Much of a protein's surface is a patchwork, and this site on a DUF669 domain-containing protein is no exception. Aromatic and aliphatic side chains sit among lysines and acids, spread across strands, helices and loops. A binder has to cover the greasy parts without leaving the polar ones short of partners. Ours is a nanobody (VHH) of 113 residues. All structures and binding outcomes here are predictions, with no affinity measurements behind them.

Target sequence: MITKPTGYDEAAAYTGESMQLPAGLYICAIKQVSETQTSNGRPQIAILFDVAEGEHKGFYQAQFDASKRMNGDKAKWKGVHKQIMDGTSLPFFKGLMTSIEKSNQGYQFPWGKEGNEKTLVGKKFGAVMGREQFSTDDGRKAFATKIFQIRSIDGLKDATVPEDKLLEESADKPQPQASTSYGPADSDGFMQVPDGIDEELPFM

Starting nanobody: QVQLQESGGGLVQPGGSLRLSCAASGTSSSLYLAGWYRQAPGKERELVASIDFDGRTIYAESVEGRFTISRDNVKNTLYLQMNSLKPEDTAMYYCRDYFMGSWGQGTQVTVSS

This is the structural model for those sequences.
């Protein structure tokens, strides 16, 4: 007779799976906002968010808490959306801000006010999240869940769960591995890459 | 980039107290999601304490009840109050910003008779 060990119910199950948000349509809330810049000095807003409602509410908080226990010095908040605010990215920045305003009744972003990024904390938005394949340092292929599109919460009603984005084979044509910053890099030459540099755009 | 600068380390007798500070600066300086780590010689770096967006704290079992993490969002500074220090607390102490994934350079704490 096998009896349940002490601590079994609290233990992590090592099945080869990592704690990862499934592709899907999510209502998210902004936890923190920072002004930053790309490696090339372009102005960028970085949004720290979590899933605000539904089955996966608090996913990134739970993932982060677990990573602190398991990974020590590798712990990092992974619910991050970065948006370049100028140049060819301006329509995507406007799309982000418009989506937030449409999702939060009575909210209008107070342009030209010092500290106005703080008014975004607690605001909700719709996220169309998909899985994007990347190469690990040891040559394995893995997936990361990231935002493919930002919409208003109401705009999620017209969205579908996106297909996985596979790492393209470029044996015939080398492609630079782009940053994860949002910008023009879709089927017209726009690329989305895992966490922290390029972000999903509505026109993909 | 965020820059993290720890201070407040030093030599102290067992039973003594120290307060570590971590000042954040740079274009994205925020300590809303941050923690203290330590590394003794020949050992892996380990979590000491962390604090999240809502002020929730987590402490390593070895320091719970003796150490207190806190922050001042106006000064953009993270603190670690260390009381009832033991020789086992001797280590290099590091500040970490979980948002950008940044580390400070560390401050040495030495507890000896």
């Amino acid at each position: 007779m096998i009896t349940k060990p002490t601590g079994y119910d609290e233990a992590a199950a090592y099945t080869g799976e990592s704690m990862q948000l499934p592709a899907g349509l999510y209502i998210c809330a902004i936890k923190q906002v920072s002004e930053t810049q790309t490696s090339n000095g372009r102005p960028q807003i970085a949004i720290l968010f979590d899933v605000a409602e539904g089955e996966h509410k608090g996913f990134y908080q739970a993932q982060f808490d677990a990573s602190k226990r398991m990974n020590g010095d590798k712990a990092k908040w992974k619910g991050v959306h970065k948006q370049i605010m100028d140049g060819t990215s301006l329509p995507f920045f406007k799309g982000l801000m418009t989506s937030i305003e449409k999702s939060n009744q009575g909210y209008q972003f107070p342009w030209g006010k010092e500290g106005n990024e703080k008014t975004l904390v607690g605001k909700k938005f719709g996220a169309v999240m998909g899985r994007e394949q990347f190469s690990t340092d040891d040559g394995r292929k893995a997936f990361a869940t990231k935002i493919f599109q930002i919409r208003s919460i109401d705009g999620l009603k017209d969205a579908t769960v996106p297909e996985d984005k596979l790492l393209e084979e470029s044996a015939d044509k080398p492609q630079p591995q782009a940053s994860t910053s949002y910008g023009p890099a879709d089927s017209d030459g726009f690329m989305q890459v895992p966490d922290g540099i390029d972000e999903e755009l509505p026109f993909m | 980039q965020v820059q993290l600068q720890e201070s407040g380390g030093g030599l102290v007798q067992p039973g003594g107290s120290l307060r570590l500070s971590c000042a954040a600066s740079g274009t994205s300086s925020s300590l809303y999601l941050a923690g203290w780590y330590r590394q003794a010689p020949g050992k892996e770096r380990e979590l000491v304490a962390s604090i999240d967006f809502d002020g929730r704290t987590i402490y390593a079992e070895s320091v719970e009840g003796r150490f207190t993490i806190s922050r001042d969002n106006v000064k953009n500074t993270l603190y670690l109050q260390m009381n009832s220090l033991k020789p086992e607390d001797t280590a290099m102490y590091y500040c970490r910003d979980y948002f950008m994934g940044s580390w400070g350079q560390g401050t040495q704490v030495t507890v000896s008779s």

Residues are numbered sequentially along each chain, without an antibody numbering scheme. At the start, the binder's CDR1 meets target Q32, F64 and W77, its CDR2 reaches target K31, L48 and K68, and its CDR3 spans strand residues and the target's G72–W77 loop, which the framework also touches. Each step makes one change to the best design so far.

## Step 1: M100F

With M100F in place, the binder is predicted to outbind the starting design. The CDR3 methionine only grazes target K76, whereas phenylalanine settles against target S34 and A46, whose small side chains probably leave room for a flat ring. Binder T27 and S28 also gain hydrogen bonds to the target's E35 backbone, and S28 to target E117, though binder F53 loses touch with target Q32. The change is kept.

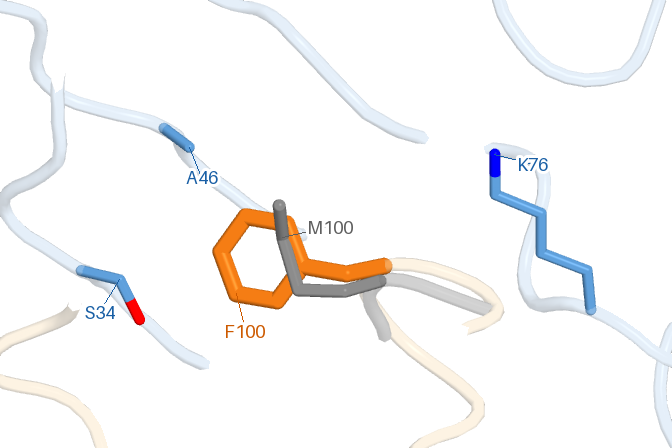
M100F beside target S34, A46 and K76, with the old side chain in gray, the new one in orange and target residues in blue. Each close-up shows one of several predicted models, with close polar atoms joined by dashes; some don't hold up in repeat predictions, and the text doesn't count them.

## Step 2: G26N

Variant G26N behaves as a compromised binder in the prediction. The CDR1 glycine hydrogen-bonds to target T36 through its backbone, while asparagine finds no lasting partner. The bonds just gained by binder T27 and S28 go too, suggesting that glycine's flexibility lets this loop lie along the target strand. G26 stays.

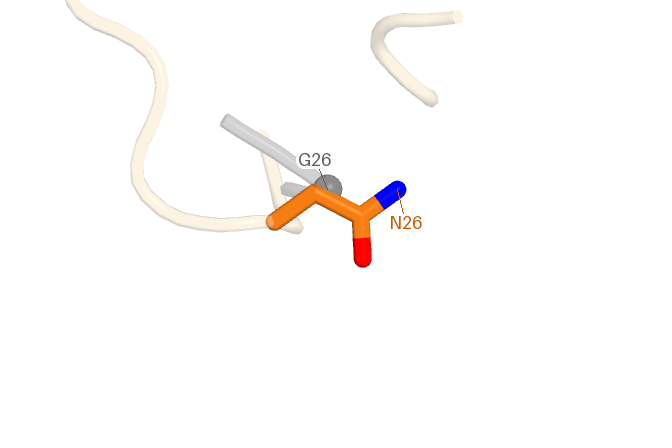
G26N, with the old binder laid onto the new pose and no target residue near enough to draw.

## Step 3: L33I

Incorporating L33I is expected to leave affinity about the same. Either side chain at this CDR1 position rests on target F64 and W77, and small gains and losses elsewhere seem to cancel. These aromatics apparently accept either branching pattern at this size. Leucine stays.

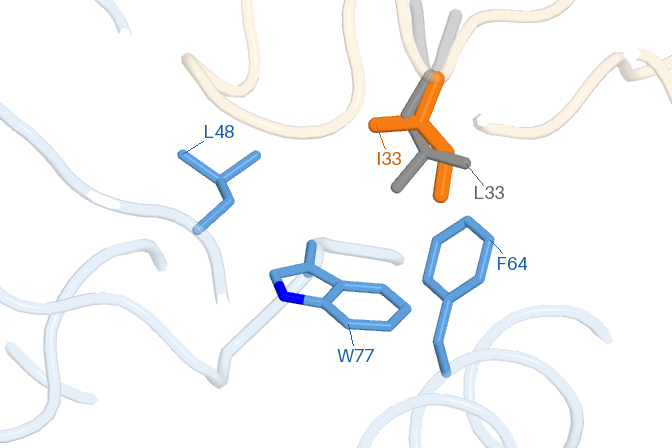
L33I with target L48, F64 and W77.

## Step 4: L33F

The L33F variant is predicted to be a far weaker binder than the best design so far. Leucine's fit against target F64 and W77 gives way to a complex that cannot be modelled with confidence. Aromatic neighbors might seem to invite another ring, but the space is probably too tight. The change is dropped.

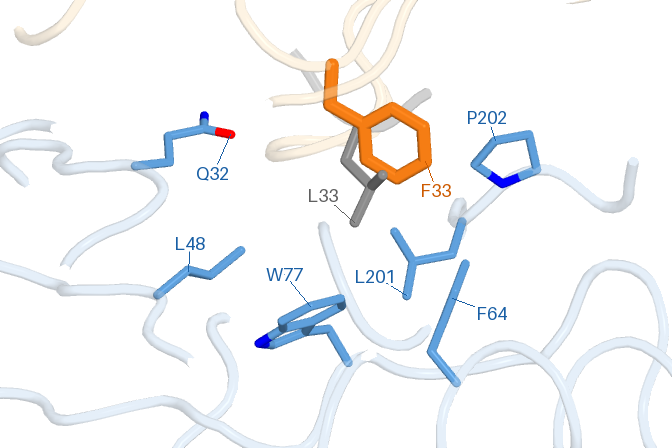
L33F with target Q32, L48, F64, W77, L201 and P202.

## Step 5: F53Y

Per the model, F53Y probably lowers affinity a great deal. The CDR2 phenylalanine lies against target K31, L48 and W77, and with tyrosine no reliable binding arrangement emerges. The added hydroxyl may be hard to accommodate on this largely nonpolar surface. F53 stays.

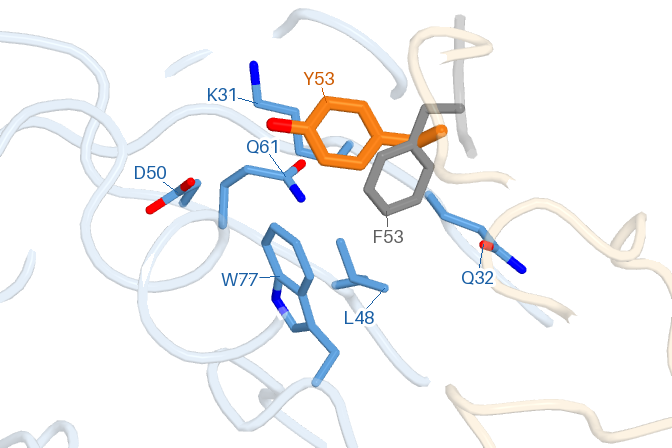
F53Y with target K31, Q32, L48, D50, Q61 and W77.

## Step 6: F53W

Next comes F53W, and the result is a predicted looser binder than the best design so far. Tryptophan keeps target K31 and W77 but misses L48, and binder F99 loses target I47. Since this bigger ring fares less badly than tyrosine, size alone is unlikely to be the issue. Phenylalanine seems best matched in shape and polarity, and it remains.

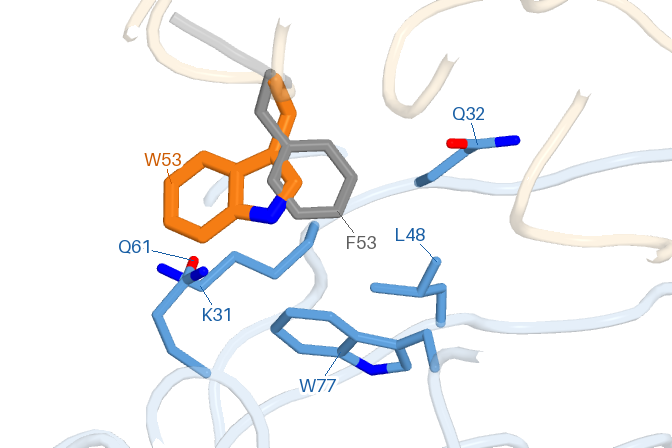
F53W with target K31, Q32, L48, Q61 and W77.

## Step 7: I58E

With I58E in place, the binder appears in the model to outbind the best design so far. Isoleucine in CDR2 merely brushes target K68, while glutamate forms a salt bridge with this helix lysine. The charge pair likely outweighs some packing lost by binder F99 and F100. E58 is carried forward.

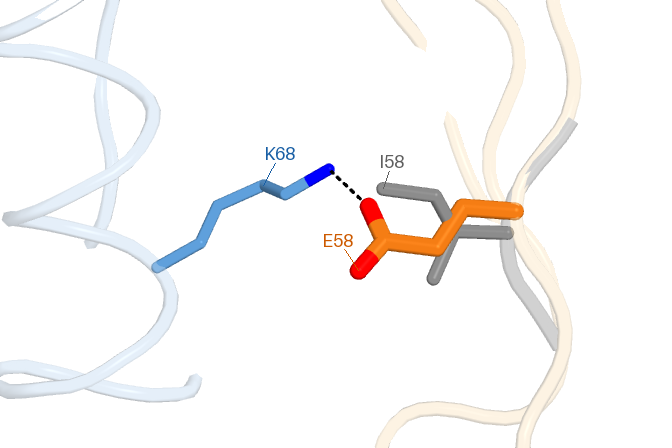
I58E with target K68.

## Step 8: F99L

Variant F99L is modelled as a poorer binder. The CDR3 phenylalanine spans target A46, L48 and V80 on the strands, but leucine reaches only L48. Binder T27 also loses its bond to the target's E35 backbone. Being hydrophobic is apparently not enough without the ring's breadth, so F99 stays.

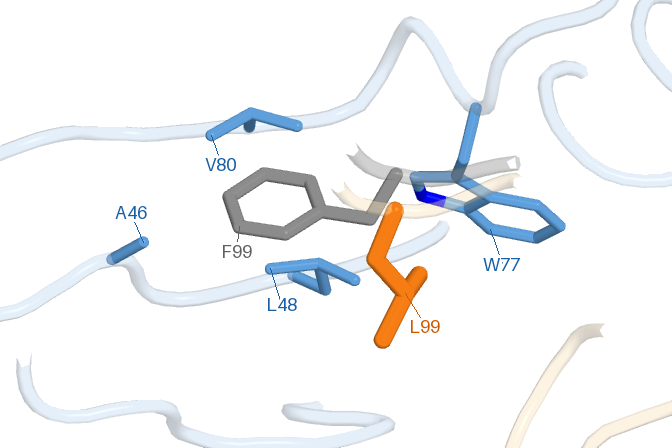
F99L with target A46, L48, W77 and V80.

## Step 9: Y98I

Incorporating Y98I is expected to reduce affinity sharply. The CDR3 tyrosine contacts target F64 and A75 and pairs backbone to backbone with target W77. Isoleucine keeps only F64, and the binder shifts. A new salt bridge between binder D54 and target K31 comes with lost hydrogen bonds to target E35, G72 and K68. Tyrosine probably helps seat the whole nanobody, and it stays.

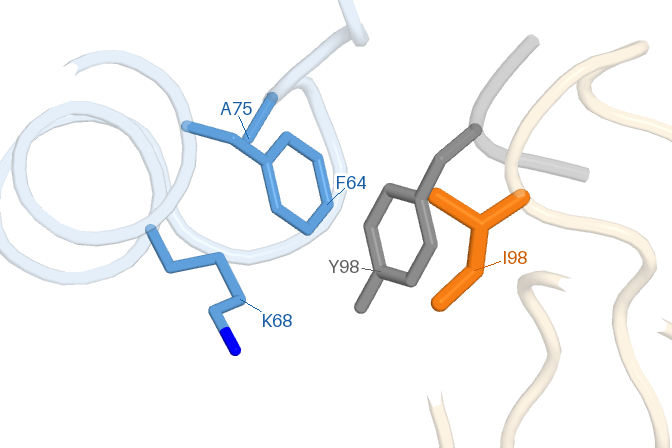
Y98I with target F64, K68 and A75.

## Step 10: D54N

The D54N variant is a predicted stronger binder than the best design so far. Neither the acid nor the amide at this CDR2 position holds a steady contact with the target. Farther off, binder F99 regains target Q32 and I47, and binder F100 regains target A46. The contacts do not reveal why removing this charge helps. N54 is kept.

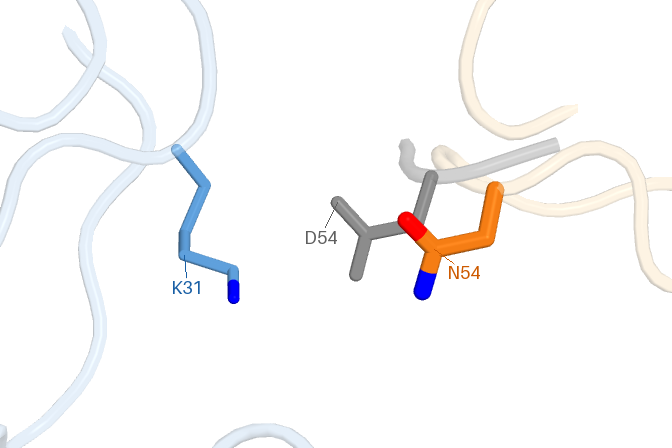
D54N with target K31.

## Step 11: F100Y

Per the model, F100Y probably costs a great deal of affinity. Phenylalanine sits on target S34 and A46, whereas tyrosine only skims S34, E35, T36 and K76. Binder S28 and S29 lose hydrogen bonds to the target's E35 and V33 backbone. The hydroxyl may keep the ring from seating and disturb CDR1 beside it. F100 stays.

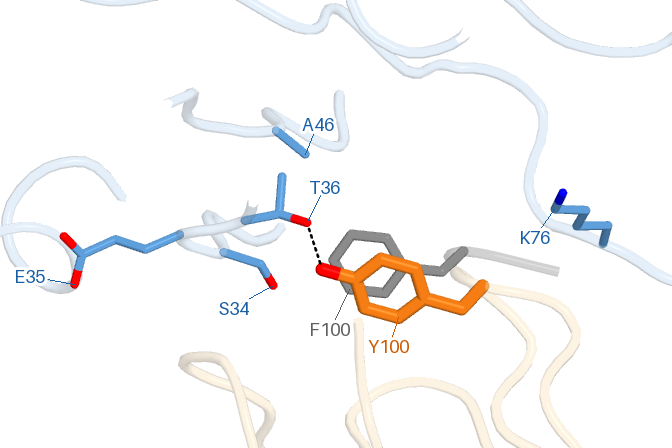
F100Y with target S34, E35, T36, A46 and K76.

## Step 12: T27A

The change under test is T27A, and it yields a predicted tighter binder than the best design so far. The CDR1 threonine hydrogen-bonds to target S34 and the E35 backbone, while alanine makes only glancing contact there. Binder F99 gains a backbone hydrogen bond to target K76, and binder F100 loses target A46. The contacts leave the gain largely unexplained, though threonine's bonds may scarcely repay the cost of shedding water. A27 is carried forward.

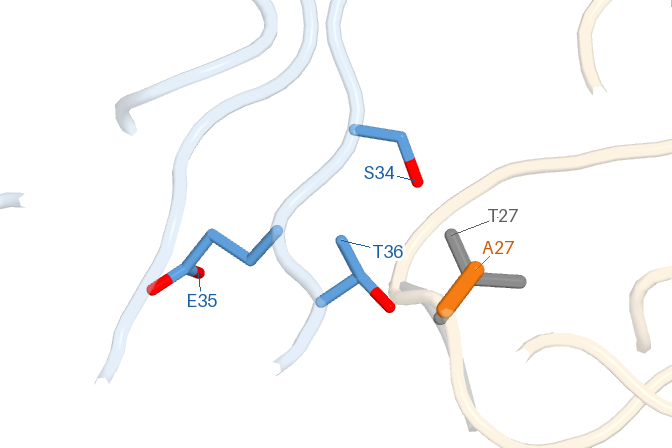
T27A with target S34, E35 and T36.

## Step 13: F99T

With F99T in place, the binder is predicted to fall far short of the best design so far. Phenylalanine now covers target Q32, A46, I47, L48 and V80, with its backbone bonded to target K76. Threonine retains only L48. Smaller and more polar than leucine, it probably leaves this hydrophobic patch even less well covered. F99 stays.

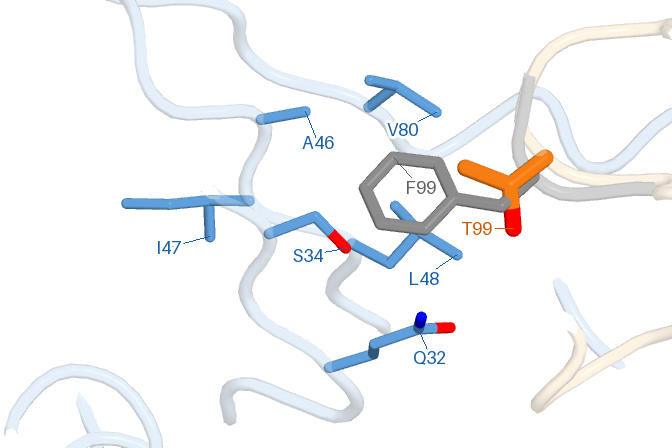
F99T with target Q32, S34, A46, I47, L48 and V80.

## Step 14: L33E

Variant L33E behaves as a badly compromised binder in the prediction. Where leucine nestles against target F64 and W77, glutamate gives no trustworthy model of the complex. Burying a carboxylate against these rings is likely too costly. L33 stays.

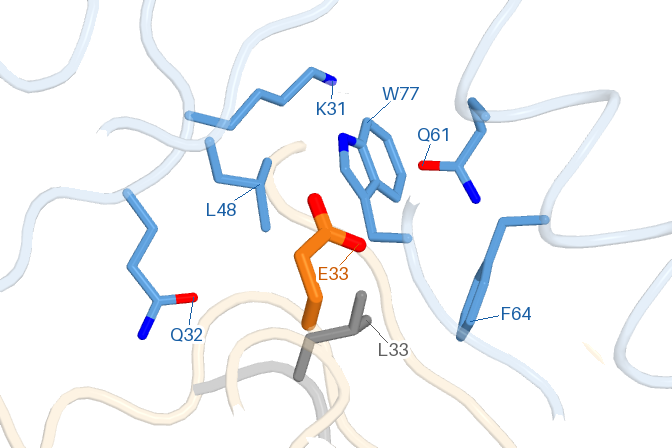
L33E with target K31, Q32, L48, Q61, F64 and W77.

## Step 15: F100D

Incorporating F100D is expected to reduce affinity steeply. The ring's contact with target S34 disappears, and aspartate just brushes target K76 without forming a salt bridge. Binder R45 also loses its salt bridge to target D73. Taken with methionine and tyrosine, this suggests the position suits a plain nonpolar ring. F100 stays.

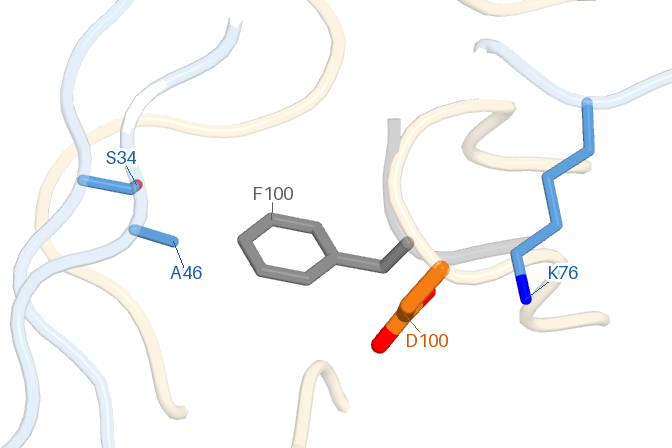
F100D with target S34, A46 and K76.

## Step 16: S28H

The S28H variant is modelled as a weaker binder than the best design so far. Histidine preserves this CDR1 position's backbone bonds to target S34 and E35, but loses the serine hydroxyl's bonds to the E35 backbone and to target E117. A bulky ring probably cannot reproduce that close geometry. The change is dropped.

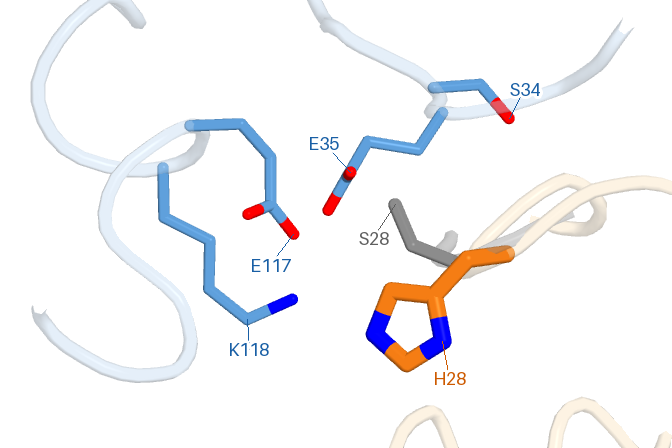
S28H with target S34, E35, E117 and K118.

## Step 17: S28D

Per the model, S28D probably lowers affinity. Aspartate still hydrogen-bonds to target S34 and the E35 backbone, but it loses the bond to target E117 and brings negative charge close to both glutamates. A small, neutral hydrogen-bond donor seems to suit this acidic corner better. S28 stays.

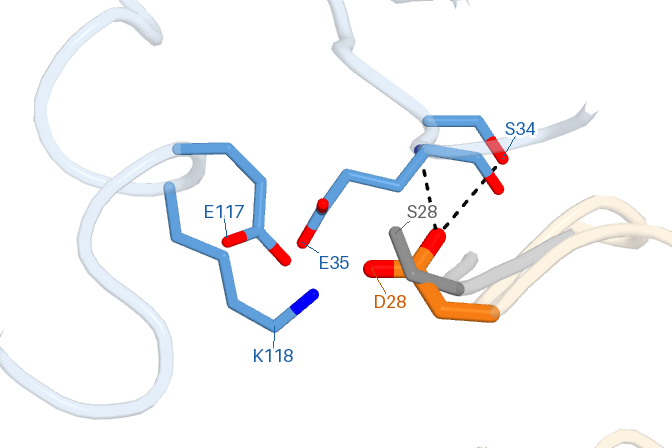
S28D with target S34, E35, E117 and K118.

## Step 18: R96H

Here the change is R96H, and the predicted binding is about as tight as that of the best design so far. The CDR3 arginine hydrogen-bonds to the target's A75 backbone, while histidine bonds to the D73 backbone and leans on that residue. The binder shifts, trading CDR1 bonds to target S34, E35 and T36 for contacts with target Q32, Q61 and V121. The exchange seems roughly even, and R96 stays.

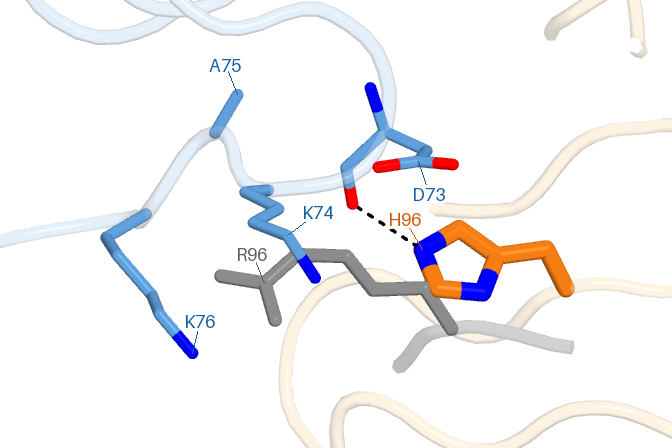
R96H with target D73, K74, A75 and K76.

## What this target wants

The best design overall carries T27A+D54N+I58E+M100F. It is predicted to bind far better than the start, with a confidently modelled interface.

Final sequence: QVQLQESGGGLVQPGGSLRLSCAASGASSSLYLAGWYRQAPGKERELVASIDFNGRTEYAESVEGRFTISRDNVKNTLYLQMNSLKPEDTAMYYCRDYFFGSWGQGTQVTVSS

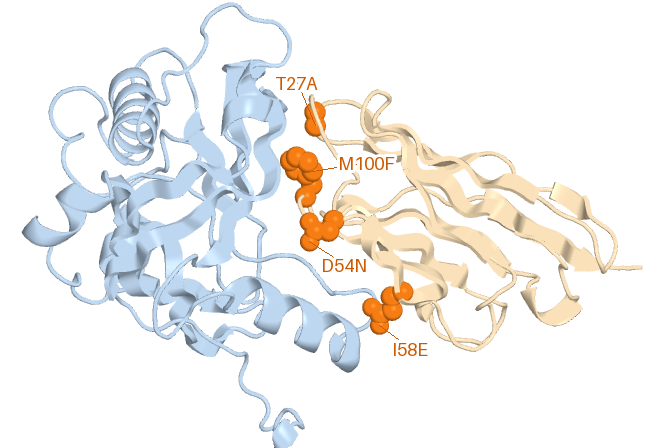
The whole final complex, with the target in pale blue, the binder in pale orange and side chains that differ from the start as orange spheres.

The predictions favor a closely fitted hydrophobic center. That means a medium aliphatic side chain at binder position 33 against target F64 and W77, and tyrosine at 98 beside target F64 and A75. It also means phenylalanine at binder 53 on target L48 and W77, at 99 across target A46, L48 and V80, and at 100 on target S34.

Around that center, they favor a CDR1 that follows the target's V33–T36 strand, with binder G26, a small A27 and an S28 that can donate a hydrogen bond to target E117. On the binder's CDR2, glutamate at 58 pairs with target K68, and asparagine is preferred to aspartate at 54 for reasons that remain unclear. Binder position 96 accepts arginine or histidine, while framework Y37, R45 and W103, never varied here, meet target D73.

The computed results argue against adding a hydroxyl to the binder's rings at 53 or 100, enlarging 33 or 53, and giving up the ring at 98 or 99. They also disfavor replacing the binder's glycine at 26, adding bulk at 28, or placing an acid at 28, 33 or 100.